# Designing a minibinder for an HTH arsR-type domain-containing protein

The target is a bacterial HTH arsR-type domain-containing protein.

Target sequence: MSDQFEELLRLNTATFHALGDTARQDILLLLEKHKQLNVTEIAEHSPLSRPAVSHHLKILREAGIVSTIKQGTKRYYYVSIESNIDLLKKLINEIEACIK

Starting binder: SKEEEEKKKLLFSFIEAAAYVVRALDRLDKKRKENGHDNGSLEEFKELVLEFVEAFSKFLKEKGLDYKGFDPKEILEAFKKIFSEKFKKK

Here is the predicted structure of the unmutated complex.
Amino acid sequence: MSDQFEELLRLNTATFHALGDTARQDILLLLEKHKQLNVTEIAEHSPLSRPAVSHHLKILREAGIVSTIKQGTKRYYYVSIESNIDLLKKLINEIEACIK
Amino acid sequence: SKEEEEKKKLLFSFIEAAAYVVRALDRLDKKRKENGHDNGSLEEFKELVLEFVEAFSKFLKEKGLDYKGFDPKEILEAFKKIFSEKFKKK
């Protein structure tokens, strides 16, 4: 098992943990439906407080699942899971290579 | 060795995380269908997690891994049970 394989395991574990929370799942569905939202808008569609929404968005952003764009004085979030998809594909390829 | 045990713990942590995320993605998929949207990066990610489960189960079988109460067949069956009703794979 290579060091690269271990790193892929760690990175994908972080992705999976970020997605394993129902509050974060609900936030992702809102972002997917509305394209992009700021913290206030997410809280308006959610039972979560604004600090709780901000906390969950930080976790999702650190895992690479959402990205931000600044428009004026407000910061908007959107789903950007493409790099996580690529990391998982790489992990699958490494596992399949080890099987052969 | 101590390094081998650490790698086993990493693999086990990853498997547990994968099981939780597959369950979460199934919940997301149900809510997405209620909204009339079937496509997206989240669905692609879900399908890749399923491919991982298949690949990882083969990996465990090929290596004959017996990690202290860690039975590859039991873990594979746990994954299958959690998601067999939802995935209709055959």

Every structure here is modelled, and every verdict on binding is a prediction drawn from those models, not a measurement.

## Design 1

With methionine in place of Lys7 and phenylalanine in place of Leu10, would the binder be predicted to bind less well than its parent, the best design so far?

Result: Yes, far less well. In the parent's first helix, Lys7 forms a salt bridge with target Glu6, while Leu10 packs against target Glu6, Leu9 and Arg10. Methionine cannot form that bridge, but the variant has no reliable modelled placement, so neither mutation can be singled out.

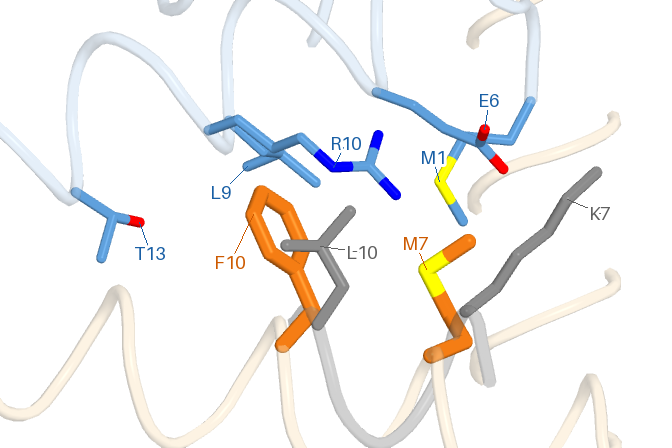
Met7 and Phe10, overlaid on the parent's pose near target Glu6, Leu9 and Arg10, with old side chains gray, new ones orange and target residues blue. Throughout, dashed lines are the polar contacts of just the one model drawn; the text goes by what most predictions agree on, which may be fewer bonds.

## Design 2

If we put tyrosine in place of Phe45 and leucine in place of Ala55, should we expect improvement?

Result: Yes, a large one, and both mutations carry forward. On the second helix, Tyr45 keeps phenylalanine's contacts with target Thr15, Leu19, Ile81, Asn84, Ile85 and Leu88, losing only Phe16. Leu55 packs against target Ile95 and Glu96, which alanine only grazed. Fuller packing may help, but the credit belongs to the pair.

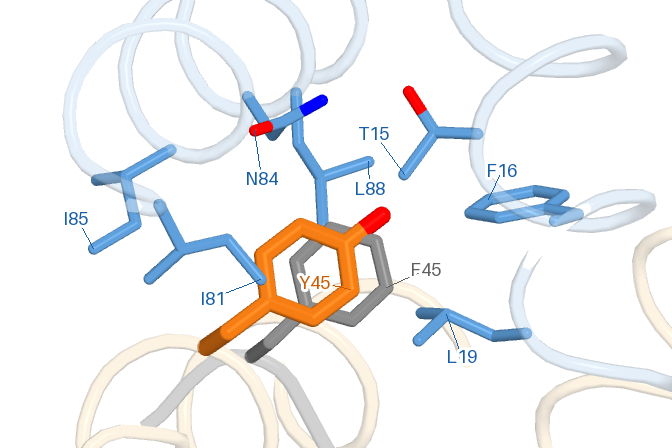
Tyrosine in place of Phe45, among target Thr15, Leu19, Ile81, Asn84 and Leu88.

## Design 3

With asparagine in place of Arg27 and phenylalanine in place of Leu55, is predicted binding stronger or weaker?

Result: Much weaker. Asn27 retains arginine's hydrogen bond to target Gln25 but loses its packing on Thr22 and salt bridge with Asp26. Phe55 adds contact with target Ile99. The lost charge pair is a plausible cause, though not an isolated one.

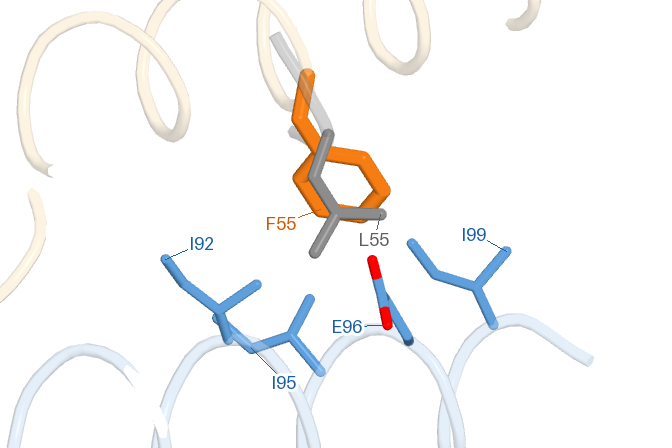
Phenylalanine in place of Leu55, beside target Ile95, Glu96 and Ile99.

## Design 4

Does putting phenylalanine in place of both Ala17 and Tyr45 sacrifice predicted strength?

Result: Yes, a great deal. The variant cannot be placed confidently on the target. The starting binder accommodated Phe45, so suspicion falls on crowding where Ala17 meets target Thr13 and Phe16, though the reversal at 45 may contribute.

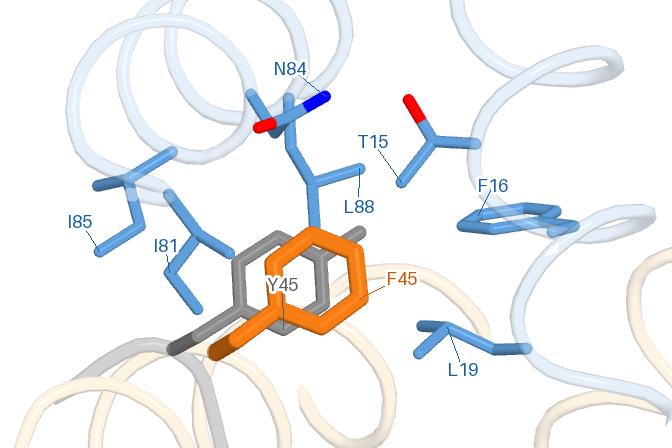
Phenylalanine in place of Tyr45, with target Phe16, Leu19, Ile85 and Leu88.

## Design 5

Would methionine in place of Ala17 be predicted to bind less well than the parent?

Result: Yes, less well. Met17 keeps target Phe16 and trades Thr13 for His17. Meanwhile, binder Ser41 and Leu42 lose backbone hydrogen bonds to target Glu32. The longer side chain may shift how the binder sits.

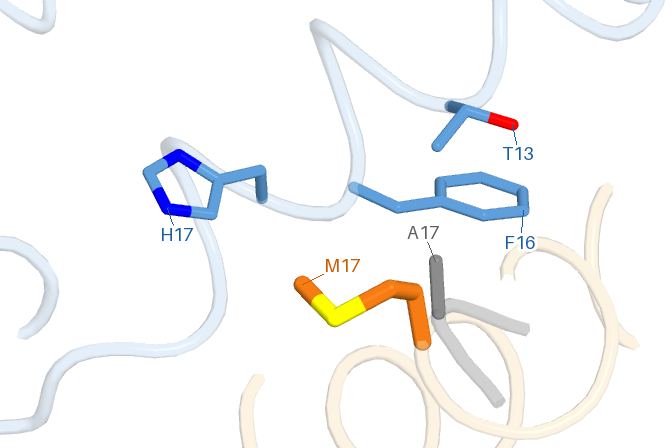
Methionine in place of Ala17, facing target Thr13, Phe16 and His17.

## Design 6

If we introduce alanine in place of Val21, should we expect improvement?

Result: Yes, and this becomes the parent. Ala21 keeps target Phe16 but gives up Leu19, which binder Ala24 takes over. Binder Phe52 and Phe56 gain target Leu91 and Ile95, respectively, suggesting that less bulk lets the helices settle closer. The same backbone bonds disappear as in design 5, so their loss need not be decisive.

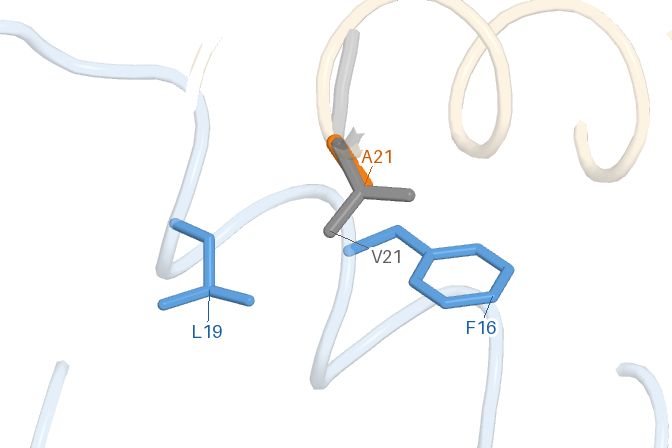
Alanine in place of Val21, near target Phe16 and Leu19.

## Design 7

With threonine in place of Arg27, is predicted binding stronger or weaker?

Result: Weaker. Short, uncharged threonine only brushes target Gln25, losing arginine's hydrogen bond there and its contacts with Thr22 and Asp26. Binder Lys31 picks up a salt bridge to target Asp26, apparently without compensating. As design 3 hinted, this site seems to suit arginine's reach and charge.

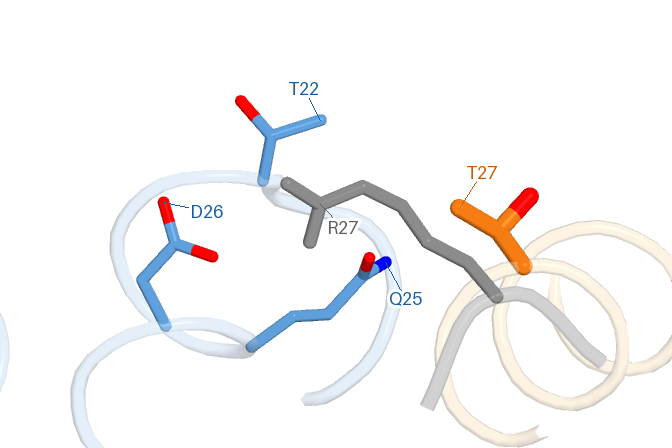
Threonine in place of Arg27, opposite target Thr22, Gln25 and Asp26.

## Design 8

Does glutamate in place of Leu28 sacrifice predicted strength?

Result: Yes, severely. Leucine packs against target Gln25 and Leu29. Glutamate loses Leu29 and brings a negative charge near target Asp26, while binder Arg27 loses its hydrogen bond to Gln25. Repulsion and lost hydrophobic contact probably act together.

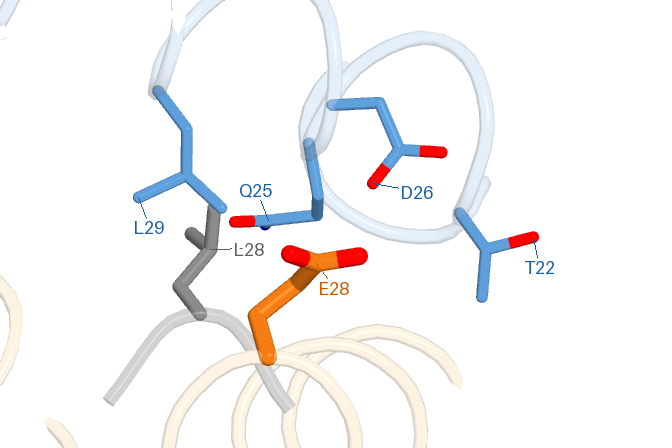
Glutamate in place of Leu28, near target Gln25, Asp26 and Leu29.

## Design 9

Would asparagine in place of Ser13 be predicted to bind less well than the parent?

Result: No, about as well, and serine stays. Serine only skims target Thr13 and His17, and asparagine skims Thr13 alone. This marginal position seems to accept either polar residue.

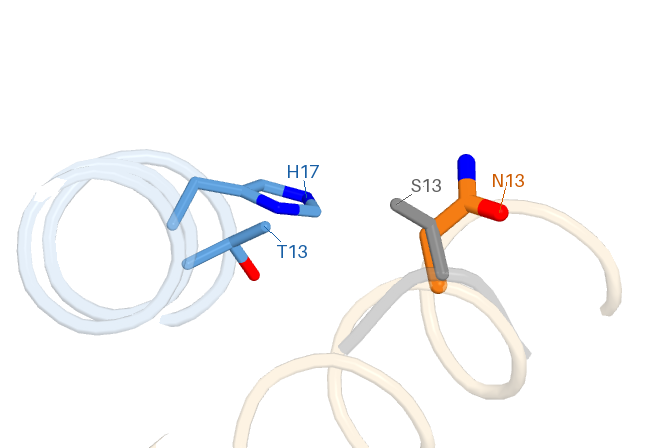
Asparagine in place of Ser13, near target Thr13 and His17.

## Design 10

If we introduce tyrosine in place of Phe59, should we expect improvement?

Result: No, expect no meaningful change, so phenylalanine remains. Tyr59 keeps target Ile95 and Cys98 and exchanges Ile99 for Phe5, which binder Tyr67 releases. The packing appears rearranged without net gain.

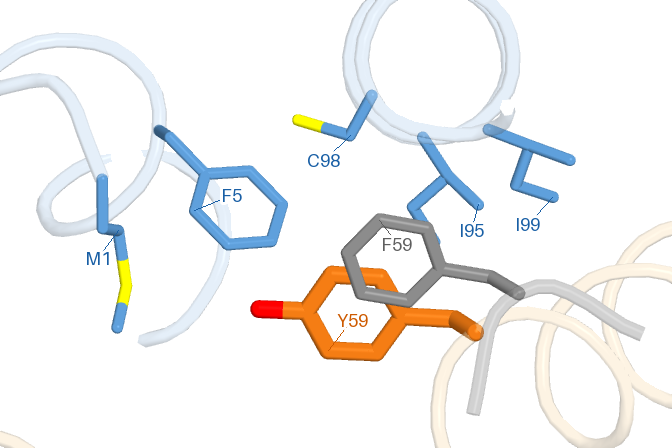
Tyrosine in place of Phe59, among target Phe5, Ile95, Cys98 and Ile99.

## Design 11

With alanine in place of Glu44 and isoleucine in place of Val49, is predicted binding stronger or weaker?

Result: Weaker. Ala44 loses glutamate's packing against target Ile85, while Ile49 keeps target Leu88 and adds Phe16. Either the lost contact or crowding by isoleucine could be responsible.

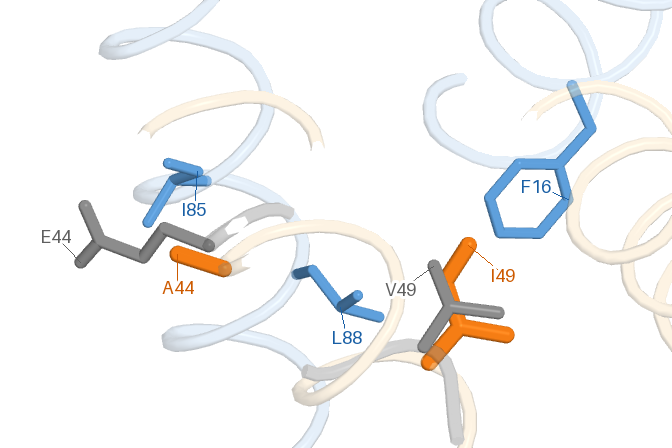
Ala44 and Ile49 in place of glutamate and valine, with target Phe16, Ile85 and Leu88.

## Design 12

Does alanine in place of Phe14 sacrifice predicted strength?

Result: No, strength improves, and the mutation is kept. The ring packed against target Leu9, Phe16 and Leu91, whereas alanine hardly meets the target. However, binder Leu25 now reaches target Leu19, binder Val49 reaches target Phe16, and binder Glu44 forms a salt bridge with target Lys89. Although Leu55 and Ala17 on the binder lose some packing, removing the ring may allow a better overall fit.

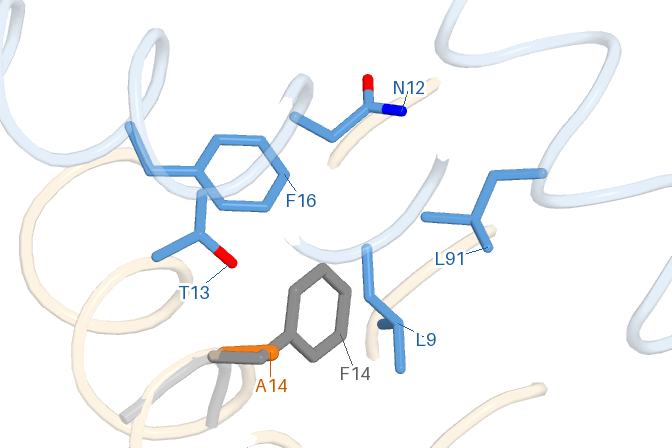
Alanine in place of Phe14, near target Leu9, Phe16 and Leu91.

## Design 13

Would glutamate in place of Ala17, with leucine in place of Phe59, be predicted to bind less well than the parent?

Result: No, about as well, and neither is adopted. Glu17 adds packing on target Thr13 and a hydrogen bond to His17. Leu59 keeps target Cys98 and Ile99, swapping Phe5 for Ile95. The effects may be small or may cancel, but in this parent a larger residue can fit at 17.

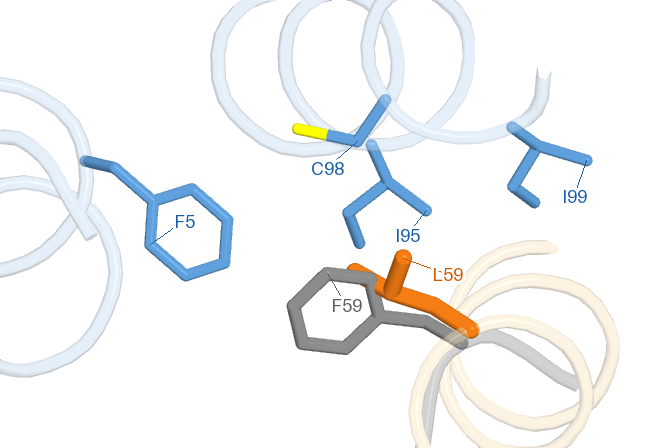
Leucine in place of Phe59, beside target Phe5, Ile95, Cys98 and Ile99.

## Design 14

If we introduce lysine in place of the binder's Glu6, should we expect improvement?

Result: No, expect little change, and glutamate stays. Neither side chain makes lasting contact with the target, which probably explains why reversing the charge goes unnoticed.

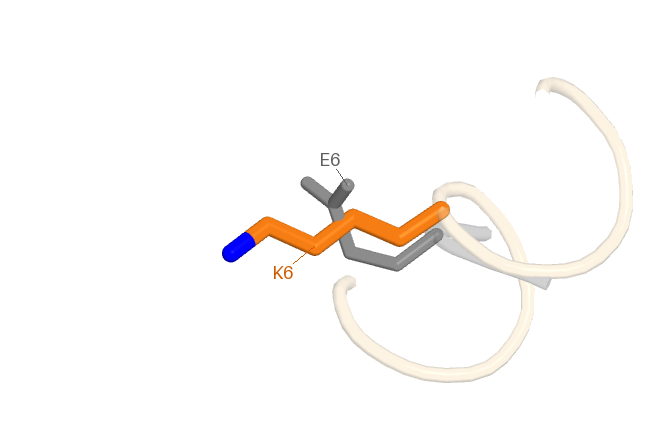
Lysine in place of binder Glu6, with no target residue near enough to draw.

## Design 15

With histidine in place of Ala18, is predicted binding stronger or weaker?

Result: Weaker. Both residues touch target Phe16, but binder Leu25 and Val49 lose the contacts they gained in design 12. Despite new packing elsewhere, the bulkier, more polar ring may disturb the fit around target Phe16 and Leu19.

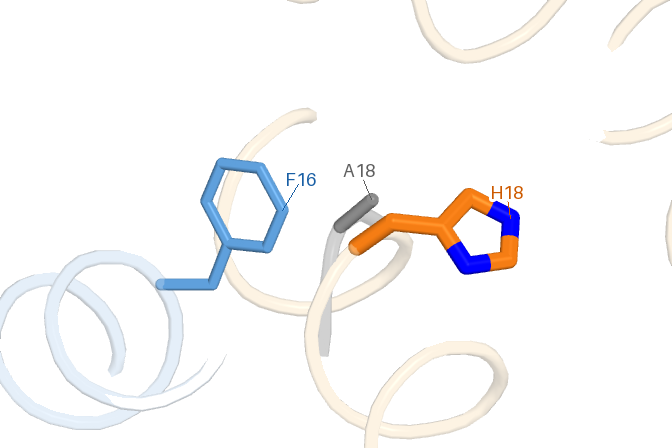
Histidine in place of Ala18, against target Phe16.

## Design 16

Does arginine in place of Asn39, with leucine in place of Tyr45, sacrifice predicted strength?

Result: Yes, it does. In the loop between the helices, Arg39 loses asparagine's contact with target Glu32 and forms no steady salt bridge. Leu45 keeps target Ile81 and Ile85 but loses Thr15, Leu19, Asn84 and Leu88. An underfilled pocket is a likely cause, though the loop mutation may contribute.

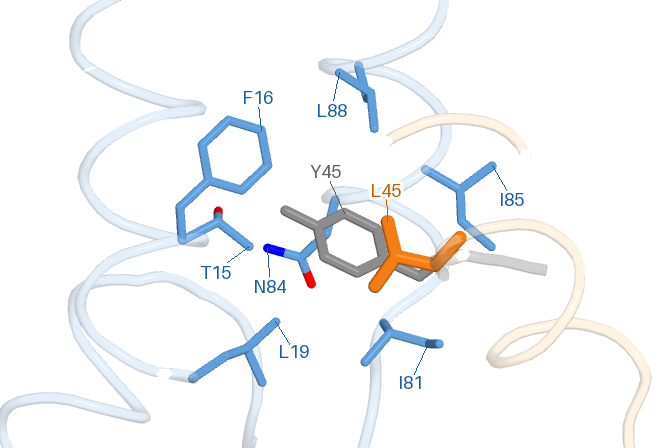
Leucine in place of Tyr45, among target Thr15, Leu19, Ile81, Ile85 and Leu88.

## What the target wants

Design 12 is the best overall, with a confidently modelled interface and far better predicted binding than the start. It carries Ala14, Ala21, Tyr45 and Leu55.

Final binder: SKEEEEKKKLLFSAIEAAAYAVRALDRLDKKRKENGHDNGSLEEYKELVLEFVELFSKFLKEKGLDYKGFDPKEILEAFKKIFSEKFKKK

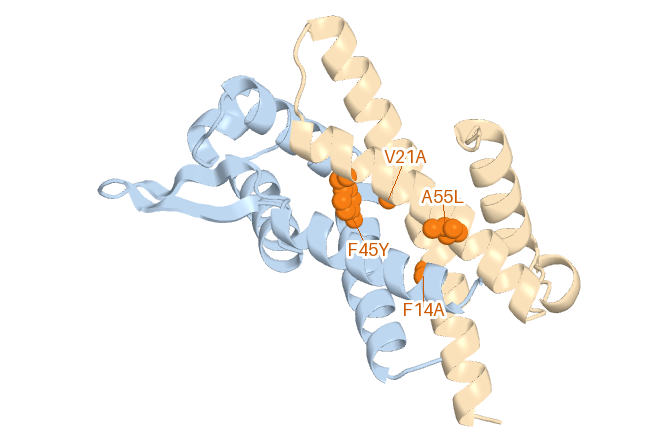
The final complex, with the target pale blue, the binder pale orange and the mutated side chains as orange spheres.

The predictions favor small side chains at binder positions 14, 18 and 21, near target Phe16, and large hydrophobic ones along the second helix. There, aromatic Tyr45 spans target Leu19, Ile81, Ile85 and Leu88, while binder Leu48, Phe52, Phe56 and Phe59 cover the target's last helix through to Ile99.

At the polar edge, they favor binder Arg27 against target Gln25 and Asp26, with hydrophobic Leu28 against target Leu29. In the final model, binder Arg32 and Glu44 also pair with target Glu32 and Lys89, respectively.

The changes to avoid, by these predictions, are shortening Arg27, placing an acid at 28, and adding bulk at 18 or large hydrophobic groups at 17. Shrinking Tyr45 and replacing Lys7 and Leu10 also look risky, though that evidence comes from paired mutations.